Q: The target is NAD(+)--protein-arginine ADP-ribosyltransferase from Corynebacterium: MSDDVGAQQVAEALDMAARHTPLKRDVLMWRGVRNWQAVFGETDLSGLPGLEIDQRRFTAVSTDRSVAEEEFTTFGKAGALLKMTVRKGTPGVWMPANGSQELAYQQEFLVPPGAIMKVIKVEKGELPTIHVELSNE

The starting nanobody, numbered sequentially along its chain, is: QVKLEESGGGLVQAGRSLRLSCAASEHTSSGIAMGWFRQAPGKERESVAVIILSTGTTSYADSVKGRFTISRDNAKKTLYLQMNSLKPEDTAVYYCAALRFRGGLYASWGQGTQVTVSS

A: All structures and binding outcomes here are computed predictions, not assay measurements.

Q: What does p.Val50Met/p.Ser59Met/p.Leu105Asp do to the nanobody?

A: It is predicted to bind more weakly, and no reliable pose emerges. Originally, Val50 and Ser59 in CDR2 meet target Ala17, while Leu105 in CDR3 covers target Ala11, Leu14 and Phe58. Crowding by methionine or a charge on that nonpolar patch could be responsible, but the substitutions cannot be separated.

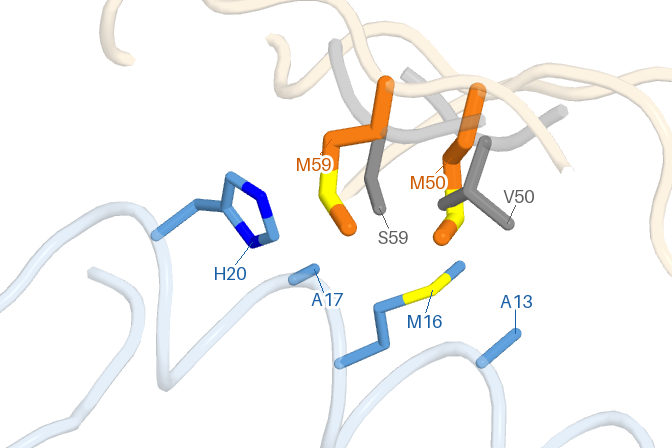
The p.Val50Met and p.Ser59Met substitutions near target Ala13, Met16, Ala17 and His20, with old side chains gray, new ones orange and target residues blue. Dashes in these pictures mark polar contacts in a single prediction; the text goes by what most predictions agree on, which may be fewer bonds.

Q: What about p.Leu105Trp?

A: Predicted binding is about the same. Tryptophan keeps target Leu14 and trades Ala11 and Phe58 for Val10 as the pose shifts, so the gains and losses may cancel. The starting design remains the running best.

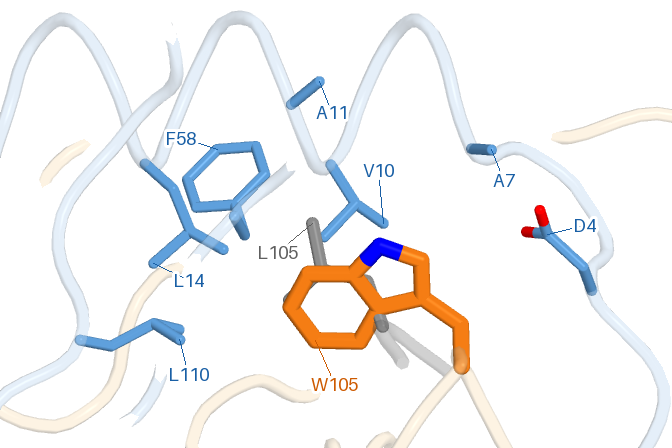
The p.Leu105Trp substitution near target Val10, Ala11, Leu14 and Phe58.

Q: And p.Ala107Asp, also in CDR3?

A: This is predicted to diminish binding, with no dependable pose to inspect. Ala107 rests against target Val10, where a carboxylate would probably lose water without finding a partner.

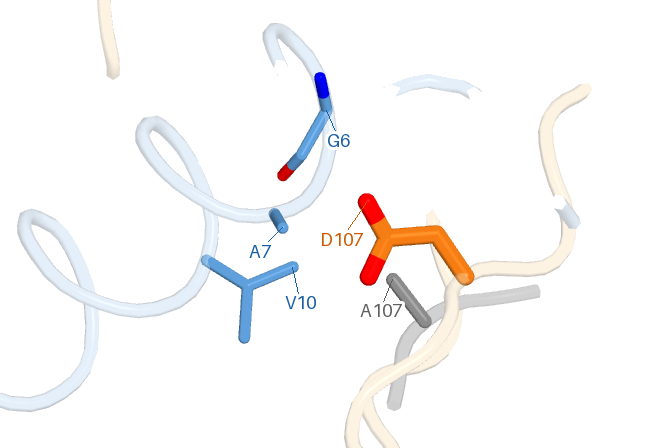
The p.Ala107Asp substitution near target Gly6, Ala7 and Val10.

Q: How does p.Leu53Ile/p.Gly56Asp/p.Phe101Trp fare?

A: It is predicted to bind much more tightly and becomes the running best. CDR2 positions 53 and 56 make no lasting target contact before or after. In CDR3, Trp101 meets the same target residues as phenylalanine did: Phe58, Ala60, Met95 and Leu110. Its larger ring may fill this hydrophobic site better, but the pose also shifts, and no substitution can take sole credit.

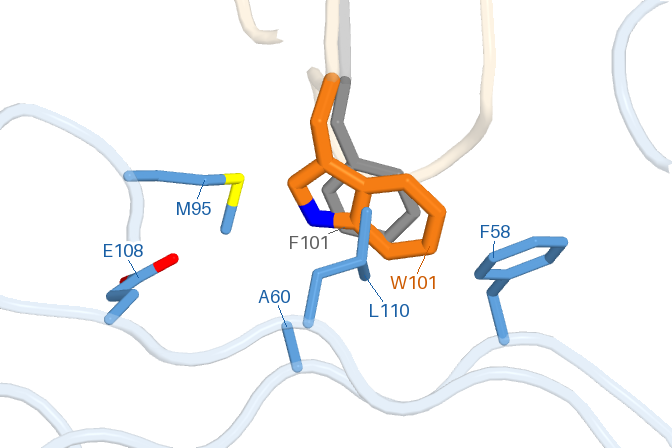
The p.Phe101Trp substitution among target Phe58, Ala60, Met95 and Leu110.

Q: What happens when p.Leu99Phe is added in CDR3?

A: The mutant is predicted to bind more weakly. Phenylalanine, like leucine, touches target Val10, but the pose moves. Binder Arg45 gains a salt bridge to target Asp3, while binder Phe37 leaves target Ala13 and binder Thr57 leaves target His20 and Thr21. In this setting, the ring may fit only at the expense of other contacts.

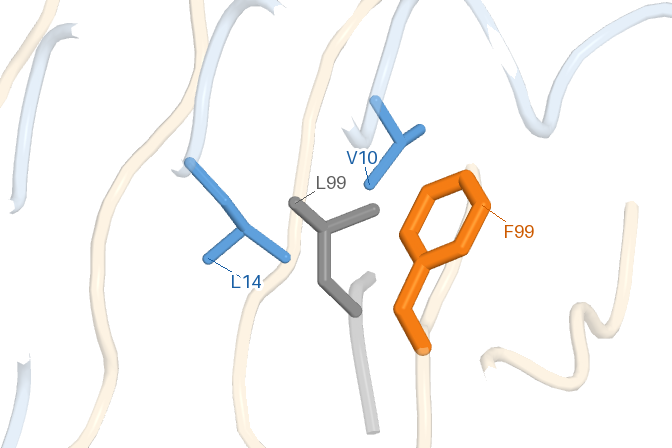
The p.Leu99Phe substitution near target Val10 and Leu14.

Q: What does p.Ile52Leu do in CDR2?

A: It is predicted to boost binding, making this the running best. Both isomers contact target Ala17 and Val93, so the contacts alone do not explain the gain. Leucine branches farther from the backbone, which may suit the space better.

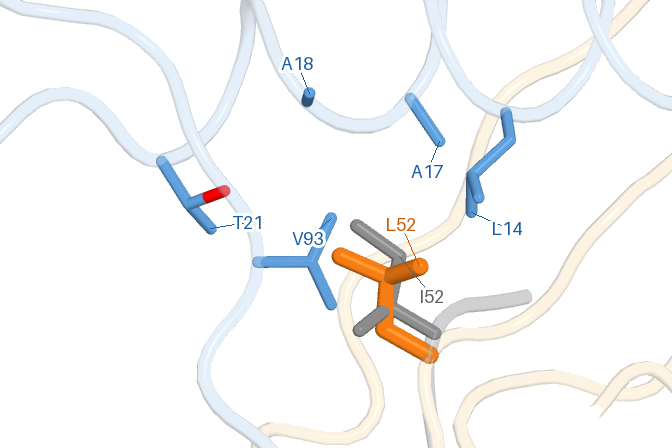
The p.Ile52Leu substitution near target Leu14, Ala17 and Val93.

Q: And p.Leu52Val at the same position?

A: Valine is predicted to diminish binding sharply. It keeps target Val93 but loses Ala17, and binder Trp109 loses its hydrogen bond to the backbone of target Val5. The shorter side chain seems unable to span the site, so leucine stays.

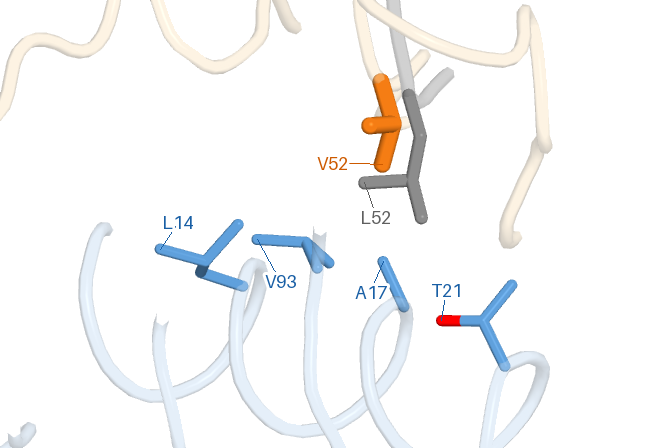
The p.Leu52Val substitution near target Ala17 and Val93.

Q: What comes of p.Ile32Thr/p.Thr58Ser/p.Tyr106Trp?

A: This combination is predicted to bind more weakly. In CDR1, Ile32 touches target Leu14 and Met95, whereas the smaller, more polar threonine keeps only Leu14. Binder position 58 still grazes target His20, and 106 still meets target Asp3. Lost nonpolar contact is a plausible cause, though Trp109's hydrogen bond also disappears.

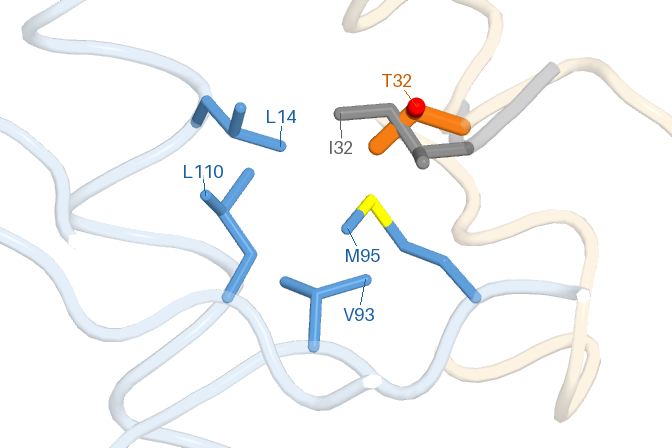
The p.Ile32Thr substitution near target Leu14, Val93 and Met95.

Q: How about p.Thr28Ile/p.Leu52Met/p.Leu99Pro?

A: The mutant is predicted to bind far more weakly. Position 28 in CDR1 stays clear of the target, Met52 retains target Ala17 and Val93, and Pro99 adds target Leu14 to Val10. However, binder Ile32 loses Leu14, and hydrogen bonds from binder Glu44 to target Gln9 and from Trp109 to Val5 vanish. Proline may distort CDR3, although its effect is not isolated.

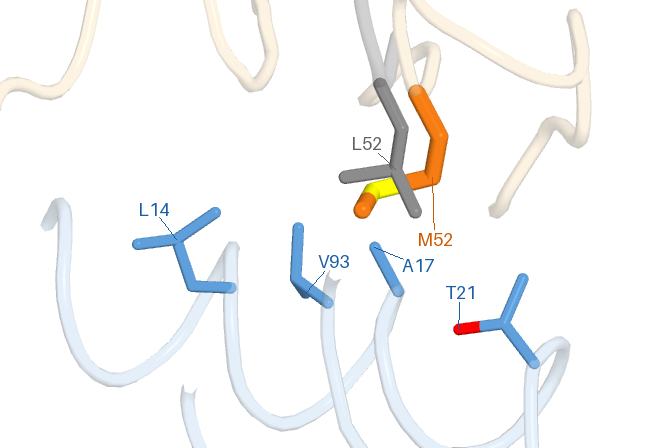
The p.Leu52Met substitution near target Leu14, Ala17 and Val93.

Q: What does p.Ser30Tyr do in CDR1?

A: It leaves predicted binding essentially unchanged and is not kept. Serine has no stable target contact, and tyrosine only brushes target Gln101, probably burying too little surface to matter.

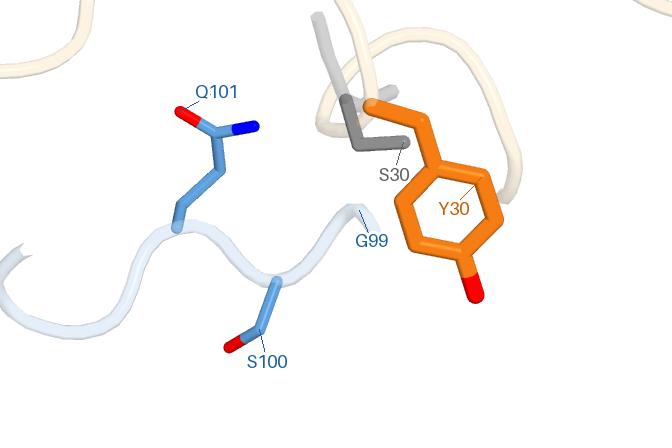
The p.Ser30Tyr substitution near target Gly99, Ser100 and Gln101.

Q: And p.Ser30Asp/p.Ala33Leu/p.Leu105Phe?

A: Together they are predicted to diminish binding. Asp30 stays off the target, while Leu33 presses on target Leu14, which alanine only skimmed. Phe105 keeps target Ala11 and Leu14, drops Val10 and gains Phe58 and Leu110. Binder Glu44 and Trp109 lose their hydrogen bonds, and Thr57 leaves target His20. Extra bulk around Leu14 may unsettle the wider interface.

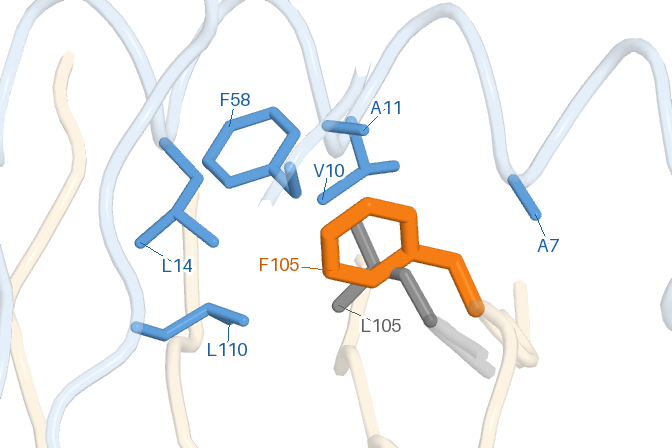
The p.Leu105Phe substitution near target Val10, Ala11, Leu14, Phe58 and Leu110.

Q: What is the effect of p.Ser59Lys?

A: Lysine here is predicted to bind much more weakly. Serine touches target Ala17, and lysine adds Met16 and His20, hydrogen-bonding to the latter. Yet binder Thr57 loses His20, and the Glu44 and Trp109 hydrogen bonds go again. A long side chain may be hard to accommodate against this helix, consistent with the earlier mutant containing Met59.

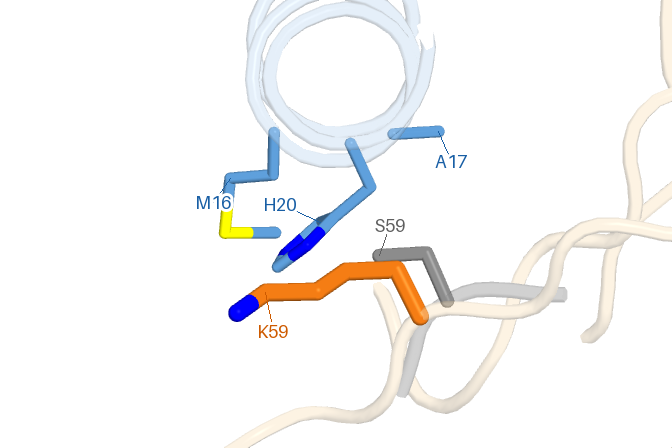
The p.Ser59Lys substitution near target Met16, Ala17 and His20.

Q: What about p.Thr28Val/p.Leu52Val/p.Thr57Lys?

A: These substitutions are predicted to diminish binding greatly. Position 28 remains out of contact, Val52 again loses target Ala17, and Lys57 keeps target Thr21 but loses His20. Since p.Leu52Val alone causes a large predicted drop, it could account for this one.

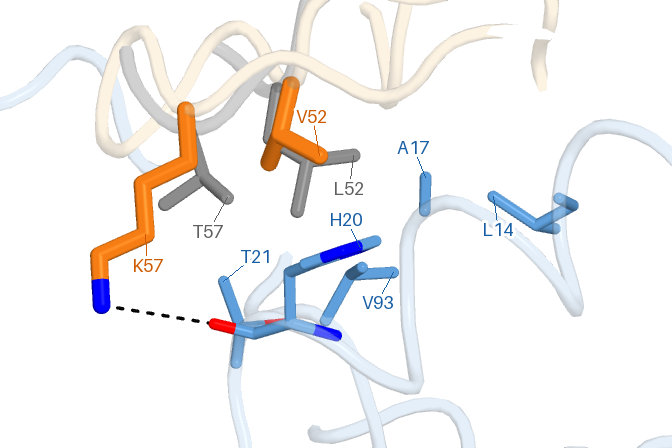
The p.Leu52Val and p.Thr57Lys substitutions near target Ala17, His20, Thr21 and Val93.

Q: How does p.Thr58Ser do alone?

A: Predicted binding hardly differs, and the running best stands. Either residue only grazes target His20, though binder Val50 gains contact with target Ala17. This suggests that the earlier loss with p.Ile32Thr/p.Thr58Ser/p.Tyr106Trp comes from position 32, 106 or both.

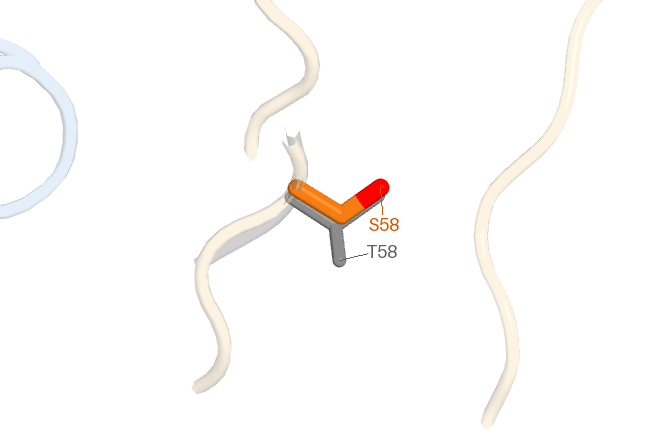
The p.Thr58Ser substitution, with no target residue close enough to be drawn.

Q: What happens with p.Gly31Ile/p.Leu99Phe/p.Tyr106Ser?

A: The mutant is predicted to bind more tightly and becomes the running best. Ile31 in CDR1 only skims target Pro96, as glycine did, but binder Ile53 now settles against that proline. Ser106 gives up tyrosine's contact with target Asp3, while Phe99 extends from target Val10 to Ala13 and Leu14. Phe99 alone is predicted to diminish binding in an earlier background, so its value apparently depends on its company. Ile31, Ser106 or the intervening Leu52 may help the ring fit.

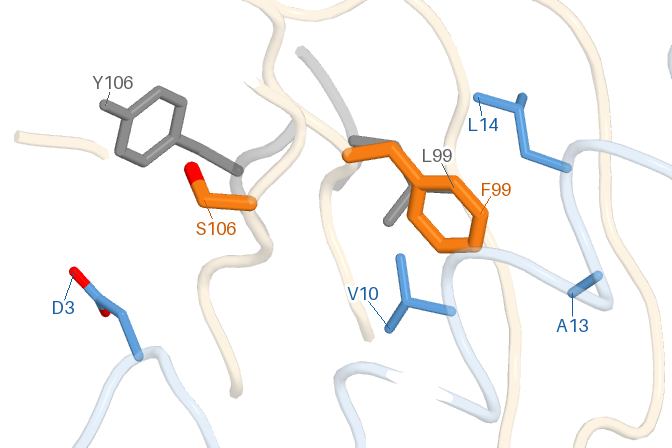
The p.Leu99Phe and p.Tyr106Ser substitutions near target Asp3, Val10, Ala13 and Leu14.

Q: Which design is best overall?

A: That last mutant, which carries p.Gly31Ile/p.Ile52Leu/p.Leu53Ile/p.Gly56Asp/p.Leu99Phe/p.Phe101Trp/p.Tyr106Ser. It is predicted to bind far more tightly than the start, with a confidently modelled interface.

Its sequence is: QVKLEESGGGLVQAGRSLRLSCAASEHTSSIIAMGWFRQAPGKERESVAVILISTDTTSYADSVKGRFTISRDNAKKTLYLQMNSLKPEDTAVYYCAAFRWRGGLSASWGQGTQVTVSS

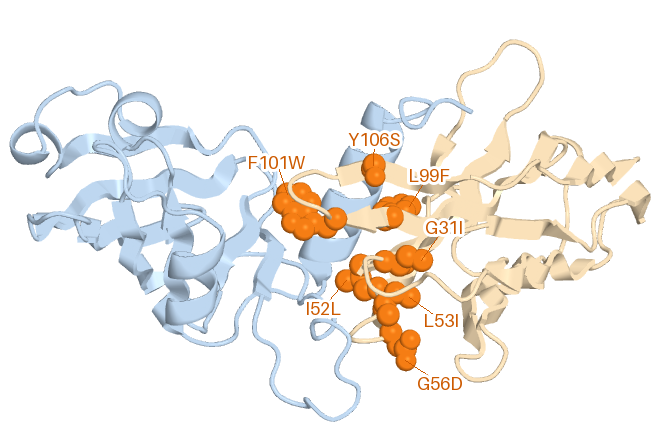
The final complex, with the target pale blue, the binder pale orange and side chains that differ from the start as orange spheres.

Q: What does this target want from a binder?

A: The predictions favor well-fitted nonpolar coverage of the target helix bearing Val10, Ala13, Leu14 and Ala17, and of the neighboring hydrophobic patch. Binder Trp101 supplies a large ring against target Phe58, Ala60, Met95 and Leu110. Leu52 bridges target Ala17 and Val93, and Ile32 bridges target Leu14 and Met95. Leu105, a small Ala107 and, in the right context, Phe99 cover the helix around Val10, while compact Val50 and Ser59 sit against Ala17.

Polar contacts line the edges: binder Ser54 and Trp109 hydrogen-bond to the backbones of target Trp94 and Val5, respectively, Glu44 bonds to target Gln9, and Arg100 forms a salt bridge with target Asp3.

The predictions disfavor valine at binder position 52, lysine at 59 and aspartate at 107. Less certainly, they argue against a charge at 105, a smaller polar residue at 32 and proline at 99. Added contacts are not enough, since several mutants that gain them lose others elsewhere and are predicted to bind more weakly.